# Nanobody variants against a SnoaL-like protein

The starting design is a 118-residue nanobody (VHH) with no reliably modelled position on its target, a bacterial SnoaL-like domain-containing protein. All structures and outcomes here are computed predictions, and none has been tested in the laboratory.

Target sequence: MSNEEVIRDFIAAWSRLNVDELVSFFAEDGIYHNMPTGPVQGHAALRKFIGGFINGWSETTWDVLTLMSAGDKVVAERLDRTVAHGKQIDLPCCGVFELKDGKIAVWRDYFDLATYMKPLGG

Starting nanobody: EVQLVESGGGLVQPGGSLTLSCAASGFTFNHYIMAWYRQAPGKKRELVAAIANEETTYYMDSVKGRFTISRDNAKNSVYLQMNSLRAEDTAVYYCARKDLGQPPPFSWGQGTLVTVSS

The two are predicted to dock like this:
């Protein structure tokens, strides 16, 4: 399975909202880093963080707008459309993934802080 | 259970200064963006400042250059230094945890009142 296929499967997996499935895409020491905040490393920390992150989500769909790869890196530009606690939240973002042996070693997720801090749809 | 406790509000004259503090517990503090909001009587709650890390901050236009947000991840605390205070800064100030992909109101403190009056 190509690195692009792994990342497409990972993005699609978010819509299933299954924490254990999402964590399984990461290497055992894998890093998930939402760039405005601190990185989260390792399966135990990832499980706790992702579980809290999706708490109250009833559905989510991550639309891939652009996907490119080179070597061990994949870049995916997305629009993440989520219903959280009954409210629609749409977040433009771009992720840089580094893969090792078909697993995510590092995921850096970039987004505009001002867009995140202002009420979406407001 | 997330807890956010604000302190440091009070009565101050125009041109004066105050430091607001927020003590956080119940979550891994450095994984989250922290923010200060304020609500004046009869107004909607508005974002004043936010901090992700020491180099990544946001300020509303009317407070830029007067207010400074900071955080201490070892003490699970966020601060708002307010200088050159004006009457329009009078409001209840709220500490908030900003959860990416979540609506804003889920992680708020009880608020601390700042009154700027001569």
């Amino acid at each position: 399975m190509s690195n692009e296929e792994v990342i497409r499967d990972f993005i699609a997996a978010w819509s299933r909202l299954n924490v254990d499935e999402l964590v399984s895409f990461f290497a055992e020491d894998g890093i998930y880093h939402n760039m405005p905040t601190g990185p989260v490393q390792g399966h135990a920390a990832l499980r706790k963080f992702i579980g809290g992150f999706i708490n109250g989500w009833s559905e989510t769909t991550w639309d891939v707008l652009t996907l490119m790869s080179a070597g061990d890196k994949v870049v995916a530009e997305r629009l993440d459309r989520t219903v959280a606690h009954g409210k629609q939240i749409d977040l433009p973002c771009c992720g840089v993934f580094e893969l090792k042996d078909g697993k995510i070693a590092v995921w850096r997720d970039y987004f505009d802080l001002a867009t995140y801090m202002k009420p979406l749809g407001g | 259970e997330v807890q956010l406790v604000e302190s440091g509000g009070g009565l101050v004259q125009p041109g004066g200064s105050l430091t607001l503090s927020c003590a956080a517990s119940g979550f891994t503090f450095n994984h989250y963006i922290m923010a200060w909001y304020r609500q004046a009587p009869g107004k909607k709650r508005e974002l004043v400042a936010a901090i992700a890390n020491e180099e990544t901050t946001y300020y509303m236009d009317s407070v830029k250059g007067r207010f400074t947000i900071s955080r201490d991840n070892a003490k699970n605390s966020v601060y708002l230094q307010m200088n050159s205070l004006r009457a329009e800064d009078t409001a209840v100030y709220y500490c908030a945890r900003k959860d990416l992909g979540q609506p804003p109101p889920f992680s708020w403190g009880q608020g601390t009142l700042v009154t700027v009056s001569s």

Residues are numbered sequentially along each chain, without an antibody numbering scheme. Every mutation is in the binder, and each round is built on and compared with the running best, initially the starting design.

## Across the CDR loops

Q: What does N53→D + Y58→F do in CDR2?

A: Predicted affinity falls. The pair adds a negative charge and removes a ring hydroxyl, but neither design sits reliably on the target, so contacts cannot explain the loss.

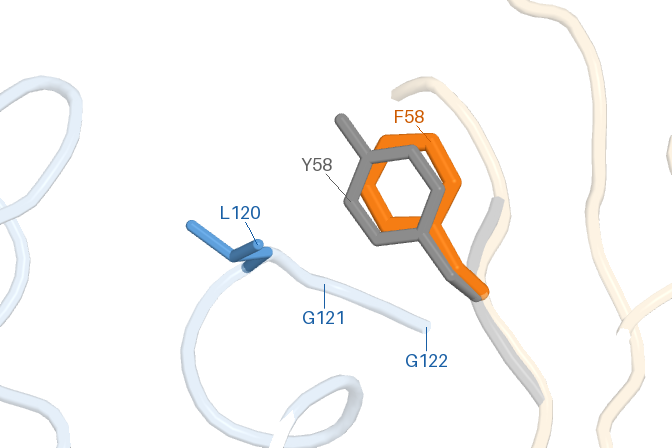
Y58→F is shown near target L120, G121 and G122, with the old binder overlaid on the new pose, the old side chain gray, the new one orange and target residues blue. Throughout, dashed lines are the polar contacts of just the one model drawn; some don't hold up in repeat predictions, and the text doesn't count them.

Q: How does N30→Y + P103→Q fare?

A: Computed binding goes down. CDR1 gains an aromatic ring and CDR3 trades a rigid proline for a flexible amide, while the binder's placement stays uncertain.

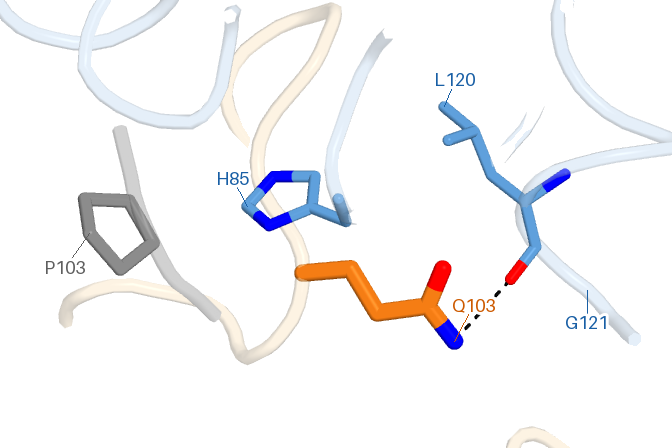
P103→Q appears near target H85, L120 and G121, with the old binder overlaid on the new pose.

Q: What follows from I33→Y + Q102→Y?

A: Predicted affinity decreases. Tyrosine is common in antibody interfaces, yet adding it to CDR1 and CDR3 here produces no dependable binding arrangement.

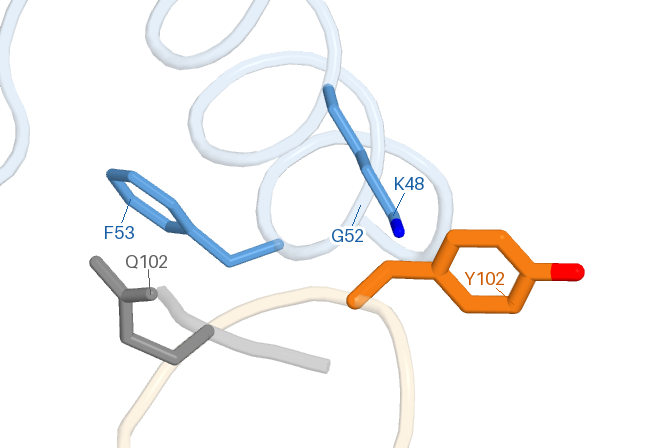
Q102→Y appears near target K48, G52 and F53, with the old binder overlaid on the new pose.

Q: What is the effect of Y32→R + N53→Q?

A: The pair is computed to be unfavorable. It puts a positive charge in CDR1 and lengthens an amide in CDR2. With the placement still unresolved, the cause is unclear.

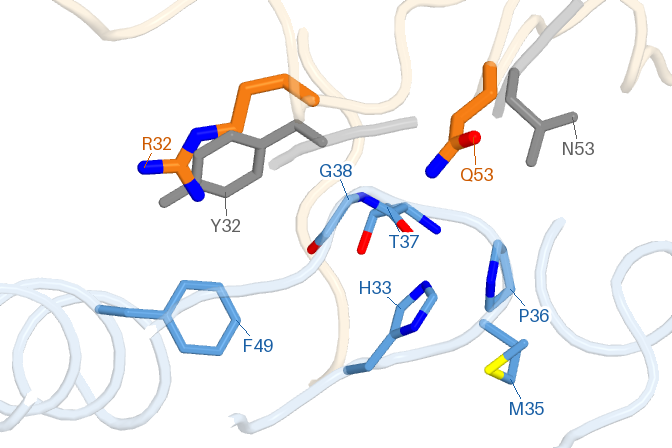
Y32→R + N53→Q is shown with target residues including M35, P36, T37 and G38.

Q: What does N30→D do on its own?

A: Predicted affinity is about the same. Exchanging this CDR1 amide for a similarly sized acid leaves the pose unsettled, and the starting design remains the running best.

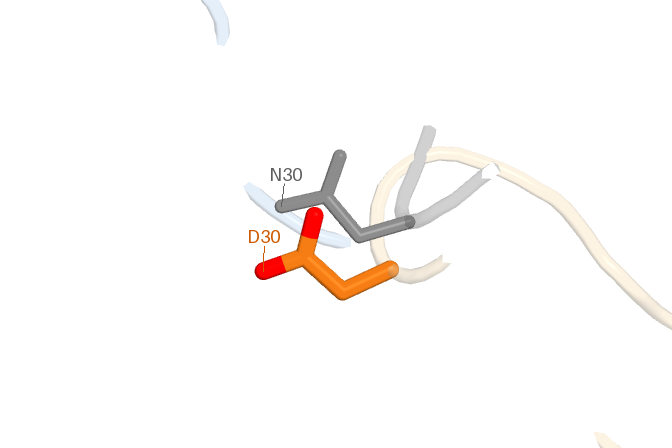
N30→D is shown with no target residue close enough to draw.

Q: What happens with K98→V, at the base of CDR3?

A: Predicted affinity rises sharply, and the variant becomes the running best. The nanobody now adopts a well-defined pose, with V98 against target M117. Lysine is long and charged, and probably costly to bury beside a methionine, whereas valine offers a compact, nonpolar surface.

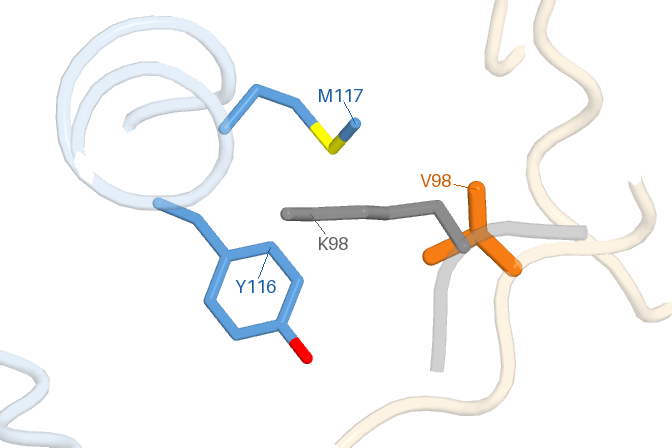
K98→V is shown beside target Y116 and M117.

## Around the target's P36 loop and M117 helix

Q: How does the design respond to I33→W + N53→W?

A: Computed binding goes down steeply. Beforehand, binder I33 rests against target L113, and binder N53 hydrogen-bonds to the backbone of target P36. With the tryptophans, the defined pose is lost. The rings may be too bulky for this space, though their separate effects are unknown.

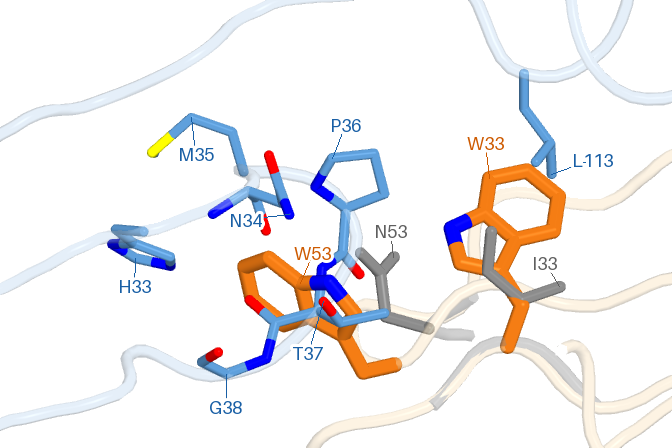
I33→W + N53→W is overlaid on the earlier design's pose, near target P36, T37 and L113.

Q: What comes of E54→V + F106→G?

A: Predicted affinity increases, and both mutations join the running best. In CDR2, E54 has no lasting target contact, while V54 grazes target M35. In CDR3, glycine gives up the faint contact of F106 with target L120.

CDR1 also shifts. Binder I33 gains contact with target P36 and T37, and the backbone hydrogen bond with target G38 passes from binder N30 to H31, which loses its bonds to target T37 and P39. This reseating may explain the gain, but neither mutation can be credited alone.

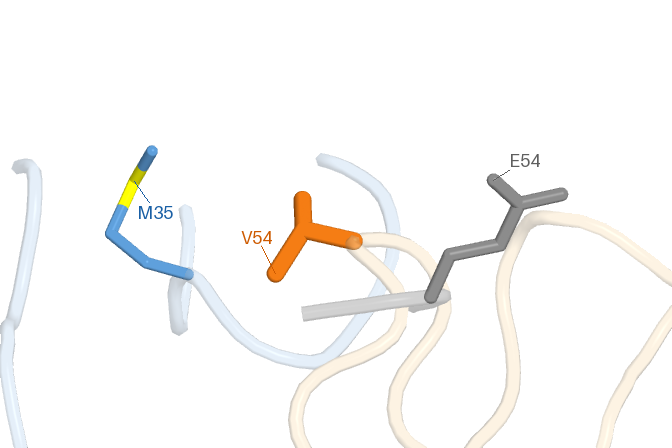
E54→V appears beside target M35, with the old binder overlaid on the new pose.

Q: What does V98→L change?

A: Predicted affinity falls sharply, so valine stays. Leucine still meets target M117, and binder T56 and P103 even gain contacts with target L113 and L120, respectively. Those contacts do not explain the loss. Since both lysine and leucine do much worse than valine, the site plausibly needs a short side chain.

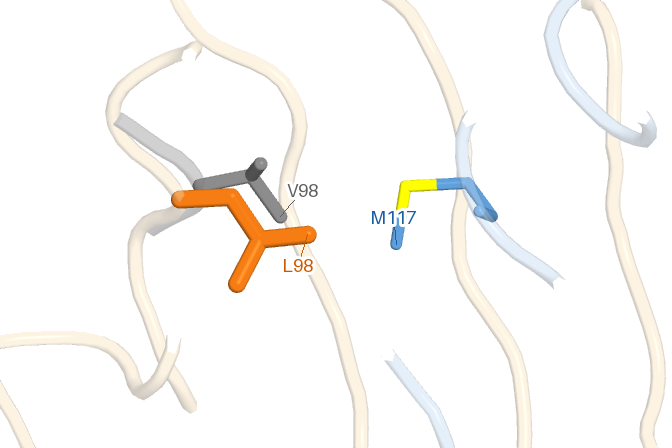
V98→L is shown beside target M117.

## The target's aromatic patch and the CDR2 surface

Q: How does Y58→Q + G101→F turn out?

A: It is computed to be strongly unfavorable. Binder Y58 lies along target A114, M117 and K118, whereas Q58 reaches only L113 and A114. Binder F101 keeps glycine's backbone hydrogen bond to target Y116, adds another to target W57, and contacts target N34, F53, W57 and Y116. Its neighbour Q102, however, loses its bond to the backbone of target G52. Reduced helix coverage or a disturbed CDR3 could outweigh the new aromatic contacts.

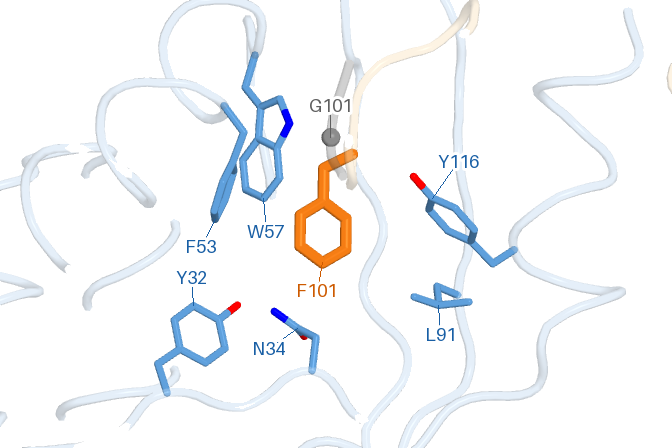
G101→F is shown among target residues including N34, F53, W57 and Y116.

Q: What is the result of A52→S + L100→I?

A: Computed binding is essentially unchanged, and neither mutation is kept. Binder position 52 contacts target P36 as either residue. I100 retains leucine's contacts with target T37, F53 and Y116 but misses N34. Binder Q102 gains contact with target G52 while losing its bond to the backbone of target N55. The aromatic patch seems to accept either branched hydrocarbon, at least in this pairing.

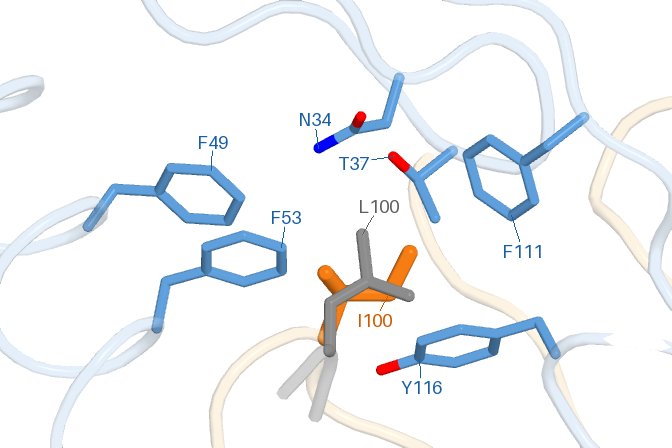
L100→I is shown with target residues including N34, T37, F53 and Y116.

Q: Where does N53→Y + E55→G lead?

A: Predicted affinity decreases. Binder Y53 keeps the backbone hydrogen bond with target P36 and lies against target T37 and G38, but lacks asparagine's bond to the T37 backbone. Binder position 55 has no stable contact either way. Elsewhere, binder Y37 gains a bond to the backbone of target L120, and binder Y58 loses target K118. The small amide may suit this loop better than a ring, although glycine could also loosen CDR2.

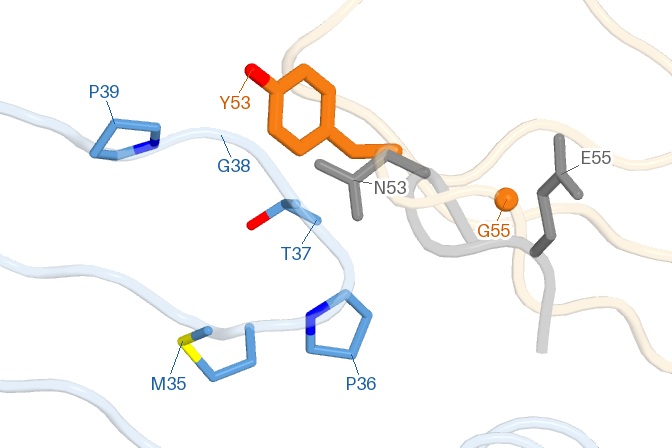
N53→Y + E55→G is shown along the target loop from M35 to P39.

Q: What does T57→V do?

A: Computed binding goes down. Both side chains only skim target L113, so the local contact explains little. Farther away, binder N53 and L100 lose a hydrogen bond and a contact with target T37, respectively, and the bond with target G38 moves from binder H31 back to N30. Binder T56 gains target L113 and binder L100 gains target F111, suggesting that removing the hydroxyl changes the overall seating.

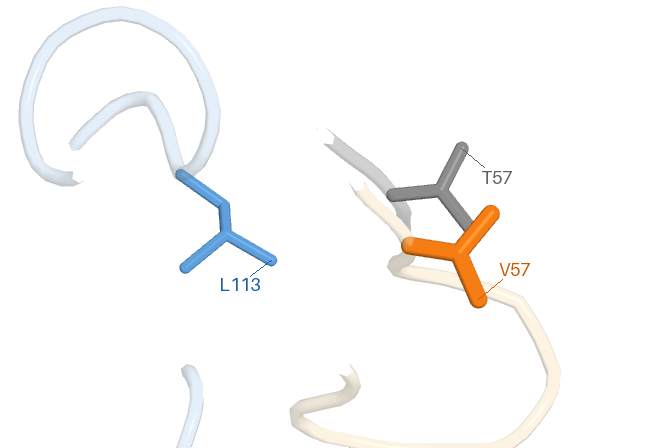
T57→V is shown beside target L113.

## Target backbone contacts and the helix face

Q: How does Q102→E affect the design?

A: Predicted affinity falls. Binder Q102 hydrogen-bonds to the backbone of target G52 and N55, while E102 merely brushes G52. Glutamine can donate hydrogen bonds to carbonyl oxygens and charged glutamate cannot, which likely explains the loss. Binder I33 gains contact with target M117 and binder Y37 bonds to the backbone of target L120, but these do not compensate.

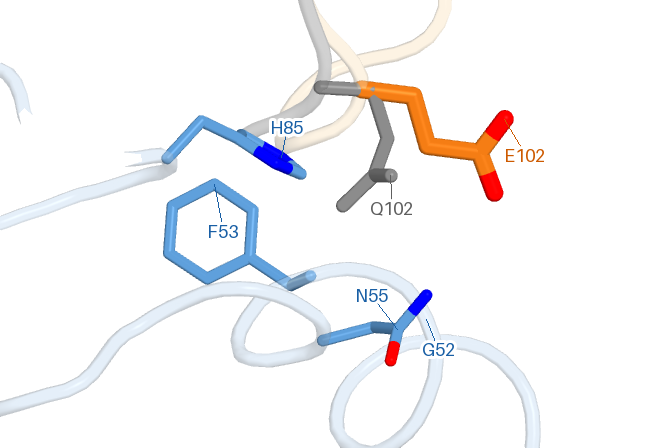
Q102→E is shown near target G52, F53, N55 and H85.

Q: What happens with I33→F + T57→N?

A: Predicted affinity decreases greatly. In the running best, I33 nestles among target P36, T37 and L113, with T57 at the fringe of L113. The variant has no trustworthy pose. Crowding by the ring would fit the earlier tyrosine and tryptophan results at position 33, but each aromatic comes with a second mutation.

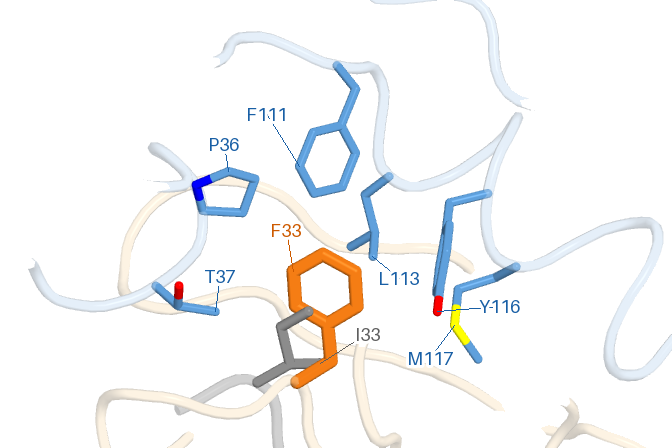
I33→F is shown with target residues including P36, T37 and L113.

Q: What is the effect of H31→N?

A: Computed binding holds about level, and H31 is retained. Both residues lie against target G38 and form a backbone-to-backbone hydrogen bond with it, which probably makes side-chain identity less important. An added contact between binder P104 and target L120 brings no clear benefit.

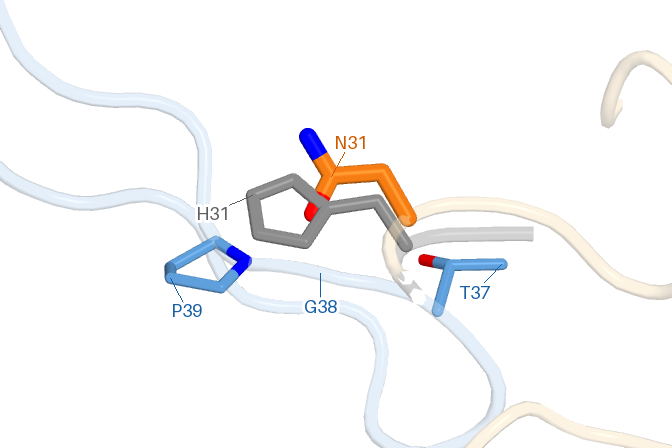
H31→N is shown beside target T37, G38 and P39.

Q: How does V54→T + Y58→M fare?

A: Computed binding goes up by a wide margin, and this becomes the running best. T54, like valine, only grazes target M35. M58 preserves tyrosine's contacts with target A114, M117 and K118 and adds L113. In the binder framework, M60 now contacts target K118, and D61 forms a salt bridge with it. Binder A50 loses target M117, and binder Q102 loses its bond to target N55.

Flexible, nonpolar methionine may follow the helix better than a rigid ring or polar glutamine, although its effect is not separated from that of T54.

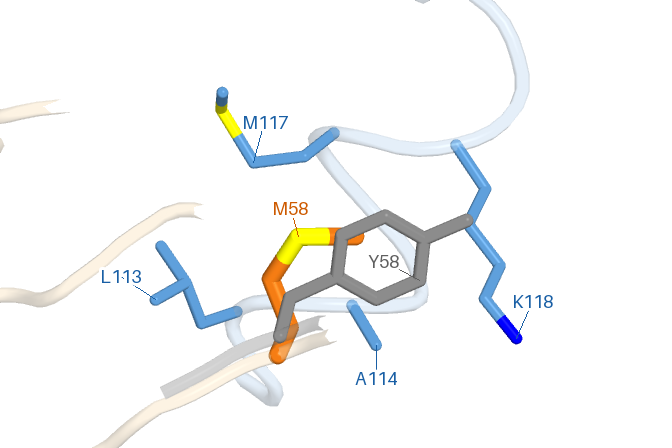
Y58→M is shown against target L113, A114, M117 and K118.

Q: What follows from I33→A + P103→G?

A: The pair is computed to be unfavorable and is not kept. Alanine scarcely reaches target P36, T37 and L113, where isoleucine fits closely, and glycine retains only a trace of proline's contact with target H85. Binder M58 also loses target L113, while binder A50 regains target M117. Trimming these side chains probably leaves gaps, and glycine may make CDR3 more mobile.

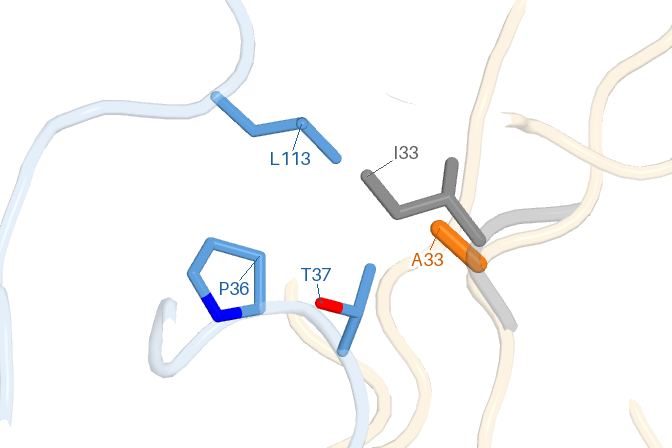
I33→A is shown beside target P36, T37 and L113.

## The whole interface

The best design overall comes from round 17. It differs from the start by E54→T + Y58→M + K98→V + F106→G, with much higher predicted affinity and a confidently modelled interface.

Final nanobody: EVQLVESGGGLVQPGGSLTLSCAASGFTFNHYIMAWYRQAPGKKRELVAAIANTETTMYMDSVKGRFTISRDNAKNSVYLQMNSLRAEDTAVYYCARVDLGQPPPGSWGQGTLVTVSS

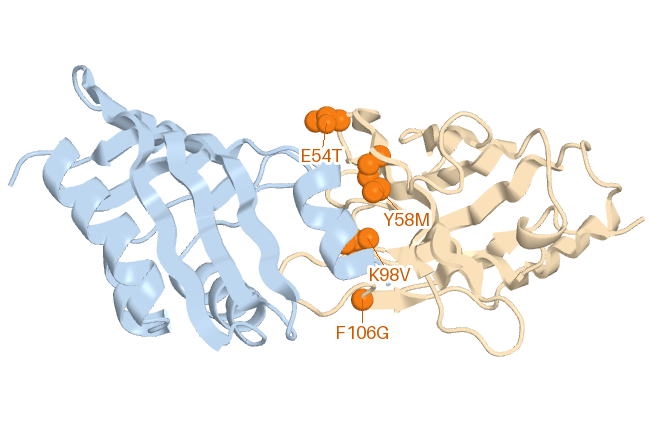
The final complex is shown with the target pale blue, the binder pale orange and the side chains that differ from the start as orange spheres.

The predictions favor closely fitted nonpolar side chains along the target helix around M117. The clearest case is valine at binder position 98, where lysine and leucine are both far poorer. Methionine at binder position 58, favored together with T54, spans that helix. The framework extends the coverage: binder L47 meets target M117 and G121, while binder M60 and acidic D61 engage target K118.

At the target loop from P36 to G38, the predictions favor a medium-sized aliphatic residue at binder position 33 and asparagine at 53, though both preferences rest on paired mutations. Binder position 31 bonds through its backbone and accepts histidine or asparagine. In CDR3, the favored arrangement places a branched hydrocarbon at 100 against target F53 and Y116, a hydrogen-bond-donating amide at 102 against the backbone of target G52, and prolines at 103 and 104 against target H85 and L120.

The computed results argue against glutamate at binder position 102 and valine in place of T57. More tentatively, they disfavor aromatic rings at binder positions 33, 53 and 101, and shrinking 33 and 103 together. Added bulk and added contacts do not reliably raise predicted affinity for this target.